The target was a bacterial DUF177 domain-containing protein: MSRLTMELFAIPAEGISQRFTSTGIALGIVDPELTMAQPIELECQFYKVTREVVVLGTLYSAVRLTCSRCAEEFEQALHVMLDAVYLPMQELSSERAKELEEGDTDVYPYTEPVIDIAEMVHDKLLLSIPLQPHCMGGCMGLCPSCGVNRNTVSCQCAEEKLGSPFELLKGLRFS

The starting design was a 74-residue minibinder: SKEETIRILWEMIAPLEEMLEAEEEKGRRLRRRNEREGYTRRGEREERRSRRIVFMLHNMIIFLYKQLYAVEQQ

The two are predicted to dock like this:
């Protein structure tokens, strides 16, 4: 597994591309409901503009998530765009940093001689995970009465247990 | 073509980087002068104008790098 760093002096005028492989553990992902199902693959381009470094890239991986409707585990592919500007640590409170953030640019610090992108990757990955993941479109979820997974098992609790006046009347009329 | 678009983008970036270097040097000269002679309202305005030009040039270059990246992903 490679470190998620780029030496500042290694960035030429035309920029440089670098691939990285990482893991959830190496990125400090500690959410018990978020398990990486594949290594985290990164392809990043670095451009240096005076003392600012622009990092553009993509993240490919997969995660195992728990469906918020039926509680089943499922795997979801990740394809995350990475976009950040790195400033020297002492310039994080600068007018430039504030201006970048007002323009919705994510700003991260670096300390010479390296740019470490681990924190940015961690943040972008976590932001890509839905708060209420769904295993499939149209997931029926768990029955609120008996708890069965309605995608795989049929139950009648929702309609009959609520005691719908129309359902009760239908049964009486048909008997 | 993709290659022609990339070439044009680099042709736009190069003069902007030259302008940025020149404006940053101008800004350093203005700051040194103000520190030596004292800050006046005019001196402060000149410094602010130079900083705004520097920010604009950085943003233009960043935008062009984003376009370059997008083209290379096609």
């Amino acid at each position: 597994m490679s470190r998620l760093t780029m030496e500042l002096f290694a960035i030429p005028a035309e920029g440089i591309s670098q691939r990285f492989t990482s893991t959830g553990i190496a990125l400090g992902i500690v959410d018990p409901e978020l398990t990486m199902a594949q290594p985290i693959e990164l392809e990043c381009q670095f451009y240096k503009v005076t003392r600012e470094v622009v990092v553009l890239g993509t993240l490919y991986s997969a995660v195992r998530l728990t469906c918020s409707r039926c509680a089943e585990e499922f795997e979801q592919a990740l394809h995350v765009m990475l976009d950040a500007v790195y400033l020297p640590m002492q310039e994080l409170s600068s007018e430039r940093a504030k201006e970048l953030e007002e323009g919705d640019t994510d700003v991260y610090p670096y300390t010479e001689p390296v740019i470490d992108i681990a924190e940015m990757v961690h943040d972008k990955l976590l932001l890509s995970i839905p708060l209420q993941p769904h295993c499939m479109g149209g997931c029926m979820g768990l029955c609120p009465s008996c708890g069965v997974n309605r995608n795989t098992v049929s139950c009648q609790c929702a309609e009959e247990k609520l005691g719908s006046p129309f359902e009760l009347l239908k049964g009486l009329r048909f008997s | 073509s993709k290659e022609e678009t990339i070439r044009i983008l680099w042709e736009m970036i190069a003069p902007l980087e030259e302008m940025l270097e020149a404006e940053e040097e101008k800004g350093r000269r203005l700051r040194r002068r103000n520190e030596r002679e004292g800050y006046t309202r005019r001196g402060e305005r000149e410094e602010r104008r130079s900083r705004r030009i520097v920010f604009m040039l950085h943003n233009m270059i960043i935008f062009l790098y984003k376009q370059l990246y997008a083209v290379e992903q096609q």

The site centered on target strands bearing Tyr47, Val49, Val54 and Leu56, flanked by loop residues Glu14 and Thr50 and a helix carrying Glu95, Arg96 and Glu99. The binder's second helix supplied most contacts, and its first helix reached the loops. All structures and outcomes here come from prediction and may not reflect real binding.

## Mutant 1

Trp10Arg with Tyr65Phe gave a better predicted binder than the starting design. Trp10 had packed against target Glu14 and Tyr47; arginine left Tyr47 but hydrogen-bonded to the Glu14 backbone. Phe65 kept tyrosine's packing on target Tyr47 and Val49, suggesting that the hydroxyl was dispensable. Their separate contributions were unresolved, and both were carried forward as the running best.

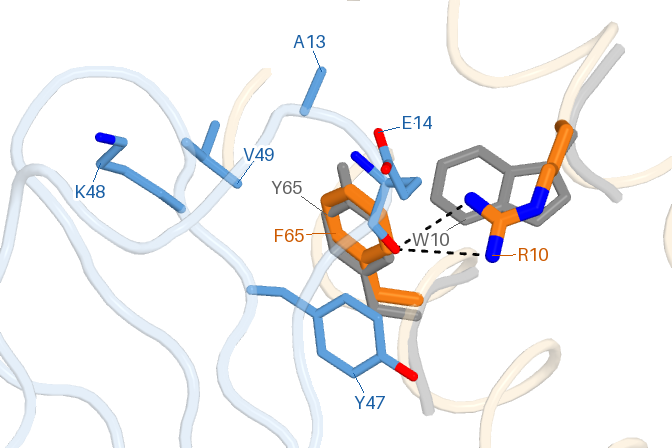
Tyr65Phe and Trp10Arg near target Glu14, Tyr47 and Val49, with old side chains gray, new ones orange and target residues blue. Each close-up shows one of several predicted models, with close polar atoms joined by dashes; the text follows the consensus of the predictions, so the two can differ.

## Mutant 2

Phe63His, Phe65Leu and Tyr69Phe together ranked lower than the running best. Position 63 made no steady contact either way. Leu65 traded target Val49 for Val54, Phe69 additionally reached target Gly57 and Met81, and binder Arg10 lost its packing on Glu14. A smaller side chain at 65 may have covered the strands less well.

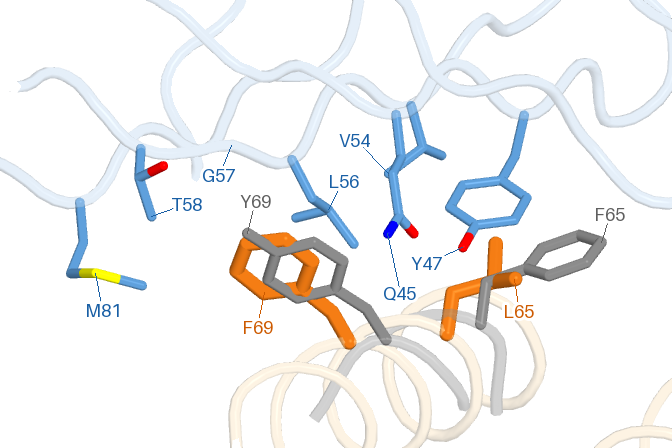
Tyr69Phe and Phe65Leu with target Gln45, Tyr47, Val54, Leu56 and Met81.

## Mutant 3

Arg10Leu with Leu68Phe was predicted to destabilize the complex severely. No reliable pose emerged. Leucine could not reproduce arginine's side-chain hydrogen bond to target Glu14, and phenylalanine added bulk where Leu68 had only grazed target Tyr47, but either explanation remained tentative.

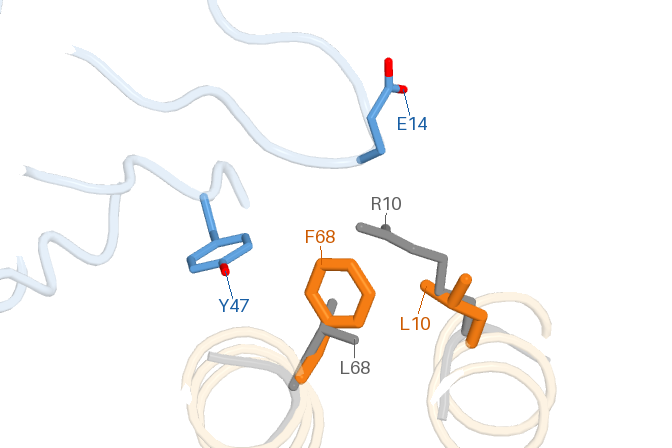
Arg10Leu and Leu68Phe laid onto the earlier pose, beside target Glu14 and Tyr47.

## Mutant 4

Glu17Met was predicted to strengthen binding. Glu17, in the first helix, had lacked steady target contact, whereas methionine packed on target Val49. Binder Glu24 also gained a hydrogen bond to target Thr50. A flexible, nonpolar side chain probably suited the valine better than a carboxylate did. This mutant became the running best.

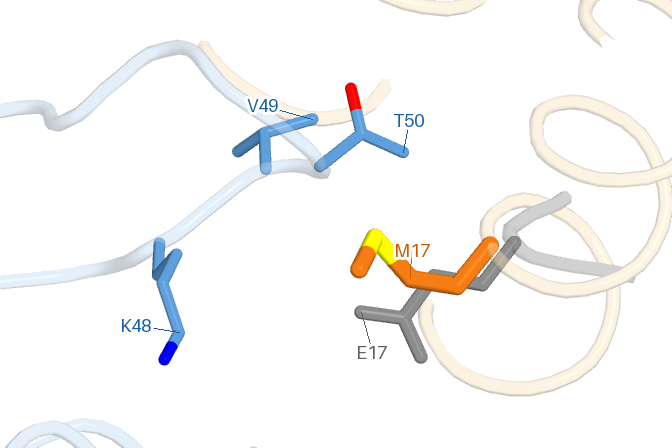
Glu17Met beside target Lys48, Val49 and Thr50.

## Mutant 5

Combining Glu24Asp with Phe55Trp was expected to hurt. The shorter Asp24 lost both the hydrogen bond and the packing with target Thr50. Trp55 lay against target Glu95, Arg96 and Glu99 as phenylalanine had, making lost reach at 24 the more visible explanation.

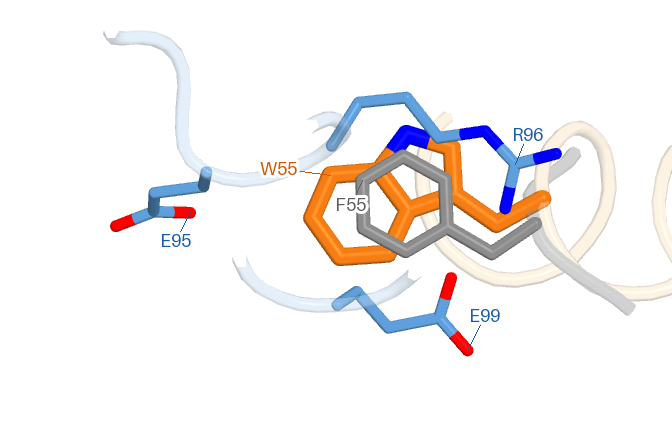
Phe55Trp against target Glu95, Arg96 and Glu99.

## Mutant 6

Arg49Glu and Gln73Arg left the ranking essentially unchanged and were not kept. Binder position 49 stayed out of steady contact, and Arg73 merely brushed target Glu43, Thr58 and Tyr60, where glutamine had made no lasting contact. These peripheral charges apparently mattered little.

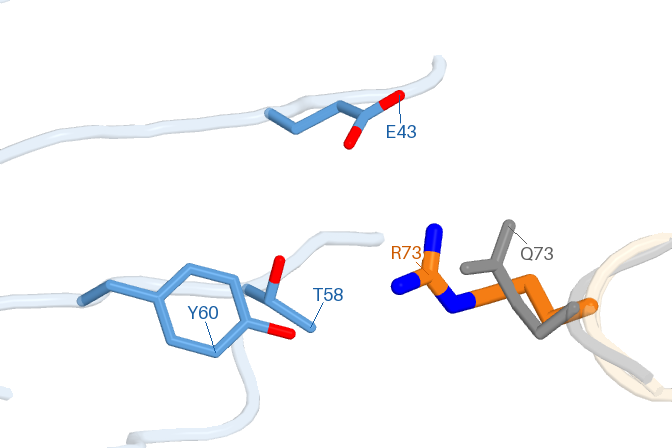
Gln73Arg near target Glu43, Thr58 and Tyr60.

## Mutant 7

Phe55Lys with Asn59Trp produced a much poorer predicted binder. Lys55 formed a salt bridge with target Glu99 but gave up packing on Glu95 and Arg96. Trp59 lost asparagine's hydrogen bonds to target Arg96 and Glu99 and found no steady replacement. Binder Arg51's salt bridge to Glu95 and Glu24's hydrogen bond to Thr50 also disappeared. The charged target helix may have needed a compact polar partner at 59.

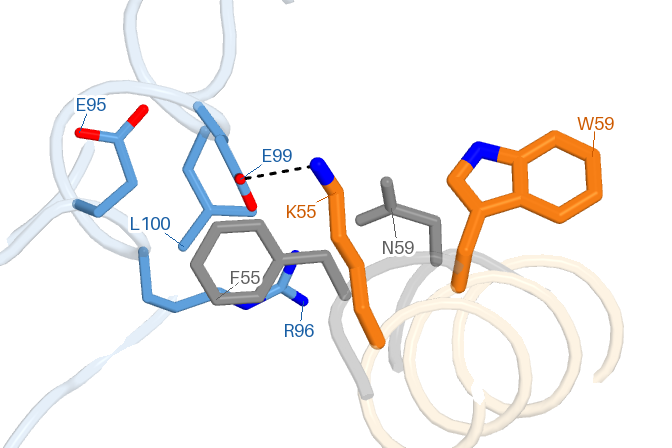
Phe55Lys and Asn59Trp with target Glu95, Arg96, Glu99 and Leu100.

## Mutant 8

Arg51Leu, Ile62Leu and Leu68Ser ranked far lower. The binder adopted a different pose. Position 51 exchanged its salt bridge with target Glu95 for packing on Leu131, position 62 left target Val54 for Arg69, Ala71 and Leu142, and Ser68 grazed target Phe174. The shift could not be assigned to any single substitution.

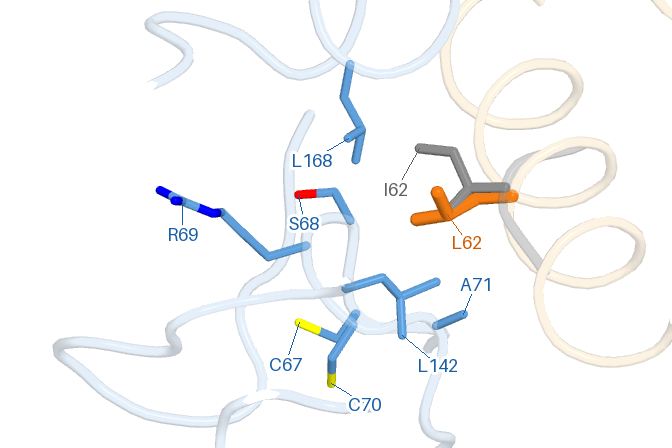
Ile62Leu, with the old binder laid onto the new pose, near target Arg69, Ala71 and Leu142.

## Mutant 9

Glu21Ile, Phe55Asn and His58Lys were predicted to stabilize the complex. Lys58 retained histidine's packing on target Val49, Glu52 and Arg96 and added a salt bridge to Glu52, despite the nearby positive charge of Arg96. Ile21, like the glutamate, only skimmed target Thr50. Asn55 largely withdrew from the target helix, and the links from binder Arg51 to Glu95 and Asn59 to Glu99 were lost. The new salt bridge plausibly outweighed these losses, although it was not tested alone. All three substitutions entered the running best.

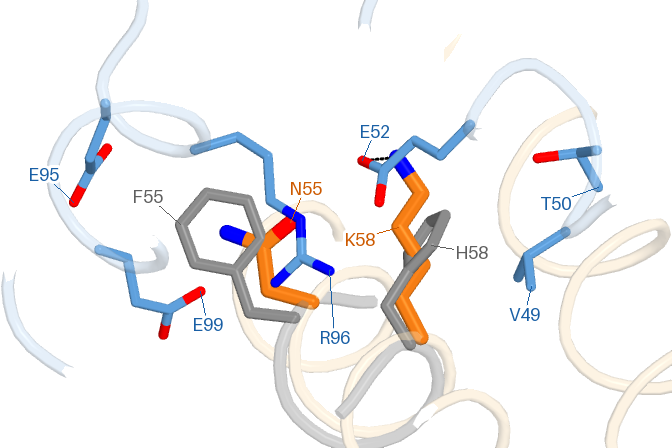
His58Lys and Phe55Asn with target Val49, Glu52, Glu95, Arg96 and Glu99.

## Mutant 10

Glu24His, Lys58Met and Glu72Ile were predicted to weaken binding greatly. The mutant could not be placed with confidence. Methionine lacked the charge to pair with target Glu52, and histidine replaced the glutamate bonded to target Thr50, so both were plausible causes. Glu72 had made only marginal contact with target Gln45 and Tyr47.

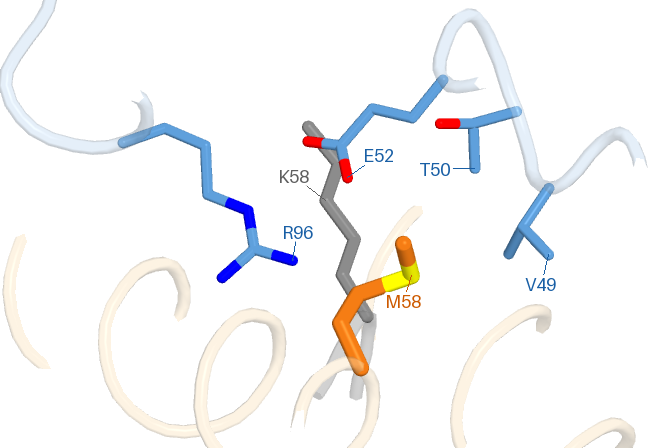
Lys58Met with target Val49, Thr50, Glu52 and Arg96.

## Mutant 11

A much lower ranking followed Leu68Met with Tyr69Gln. Met68, like leucine, hardly met target Tyr47. Tyr69 had lain across target Gln45, Leu56 and Gly57; glutamine kept Leu56, reached Met81 and hydrogen-bonded to the Gly57 backbone. Elsewhere, binder Lys66 lost its salt bridge to Asp83, and Arg10 and Lys58 lost packing on Glu14 and Val49, respectively. The aromatic ring may have helped seat the helix on the strands.

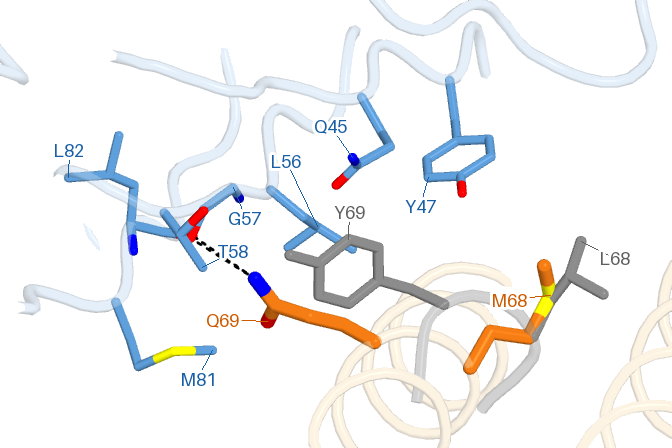
Tyr69Gln and Leu68Met with target Gln45, Tyr47, Leu56, Gly57 and Met81.

## Mutant 12

Glu24Gln, Lys58Leu and Lys66Trp made a far poorer predicted binder. Each position still packed against the target, but the hydrogen bond from 24 to target Thr50 vanished, as did the salt bridges from 58 to Glu52 and from 66 to Asp83. Packing alone apparently could not replace these polar interactions.

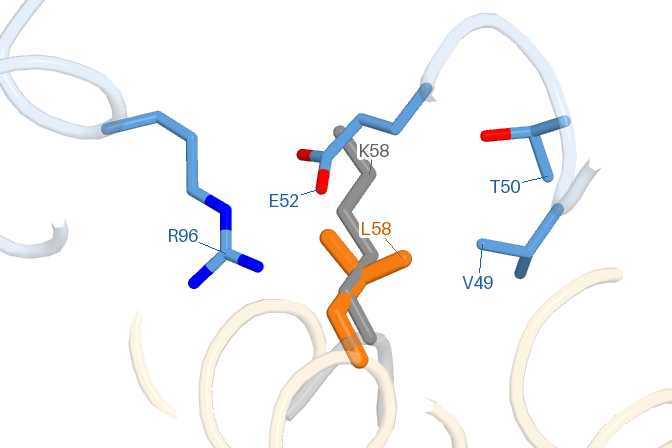
Lys58Leu with target Val49, Thr50, Glu52 and Arg96.

## Mutant 13

Glu24Asp, Asn59Ser and Leu68Ala were expected to hurt. Ser59 preserved the hydrogen bond to target Arg96, but Asp24 scarcely reached target Thr50 and Ala68 lost a faint contact with target Tyr47. Binder Arg10 moved from Glu14 to Tyr47, and Lys66 stopped packing on Leu56. As in mutant 5, aspartate appeared too short.

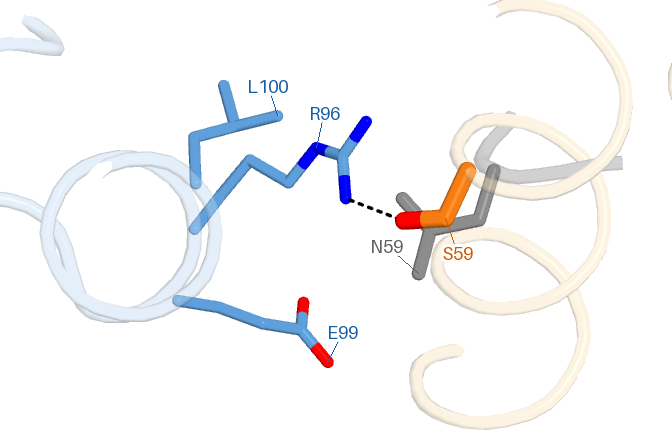
Asn59Ser near target Arg96, Glu99 and Leu100.

## Mutant 14

Glu35Arg with Asn59Ser ranked about level with the running best and was not adopted. Position 35 had no steady contact before or after. Serine again matched asparagine's hydrogen bond to target Arg96, against which binder Asn55 now packed. This suggested that the decline in mutant 13 arose from its other substitutions.

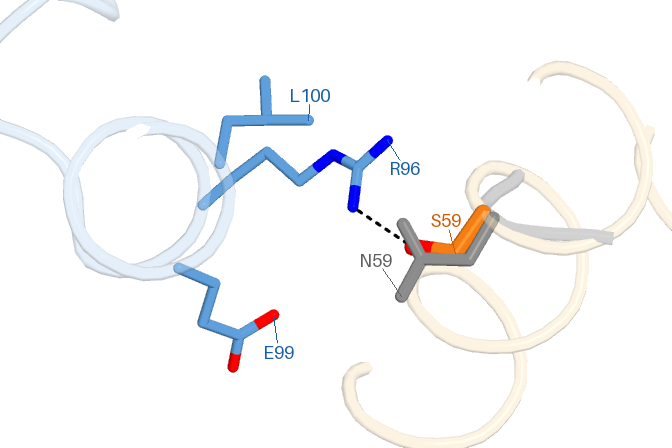
Asn59Ser with target Arg96, Glu99 and Leu100.

## Mutant 15

With Glu24Met, Asn55Thr and Lys58Arg, predicted binding weakened sharply. Met24 packed on target Thr50 without the hydrogen bond, while Thr55 gained a hydrogen bond to target Glu99. Arg58 kept the salt bridge to target Glu52 but no longer packed on it or on Val49. Retaining positive charge at 58 was therefore insufficient in this combination.

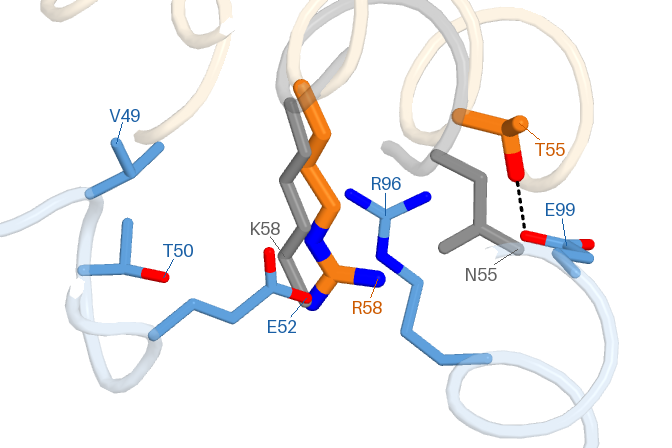
Lys58Arg and Asn55Thr with target Val49, Thr50, Glu52, Arg96 and Glu99.

## Final design and target preferences

Mutant 9 was the best overall, ranking far above the start with a confidently predicted interface. It carried Trp10Arg, Glu17Met, Glu21Ile, Phe55Asn, His58Lys and Tyr65Phe.

Its sequence was: SKEETIRILREMIAPLMEMLIAEEEKGRRLRRRNEREGYTRRGEREERRSRRIVNMLKNMIIFLFKQLYAVEQQ

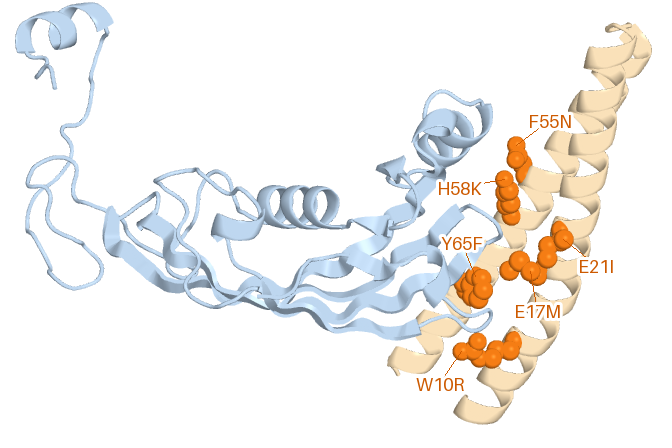
The final complex, with the target pale blue, the binder pale orange and side chains that differ from the start as orange spheres.

The predictions favored nonpolar coverage of the target strands: binder Met17 and Ile61 on Val49, Ile62 on Val54, Phe65 on Tyr47 and Val49, and aromatic Tyr69 over Leu56. Only Glu17Met was tested alone.

Around this core, they favored polar binder side chains of suitable reach: Arg10 for the Glu14 backbone, Glu24 for Thr50 (where Leu20 also packed), Lys58 for Glu52, Lys66 for Asp83, and asparagine or serine at 59 for Arg96. Phenylalanine at 55 was dispensable.

The predictions disfavored shortening Glu24, replacing the interfacial lysines with hydrophobic residues, adding bulk at 59 and removing the ring at 65 or 69, although each was tested only alongside other substitutions. Every mutant altering Leu68 also ranked lower, which its slight target contact did not explain.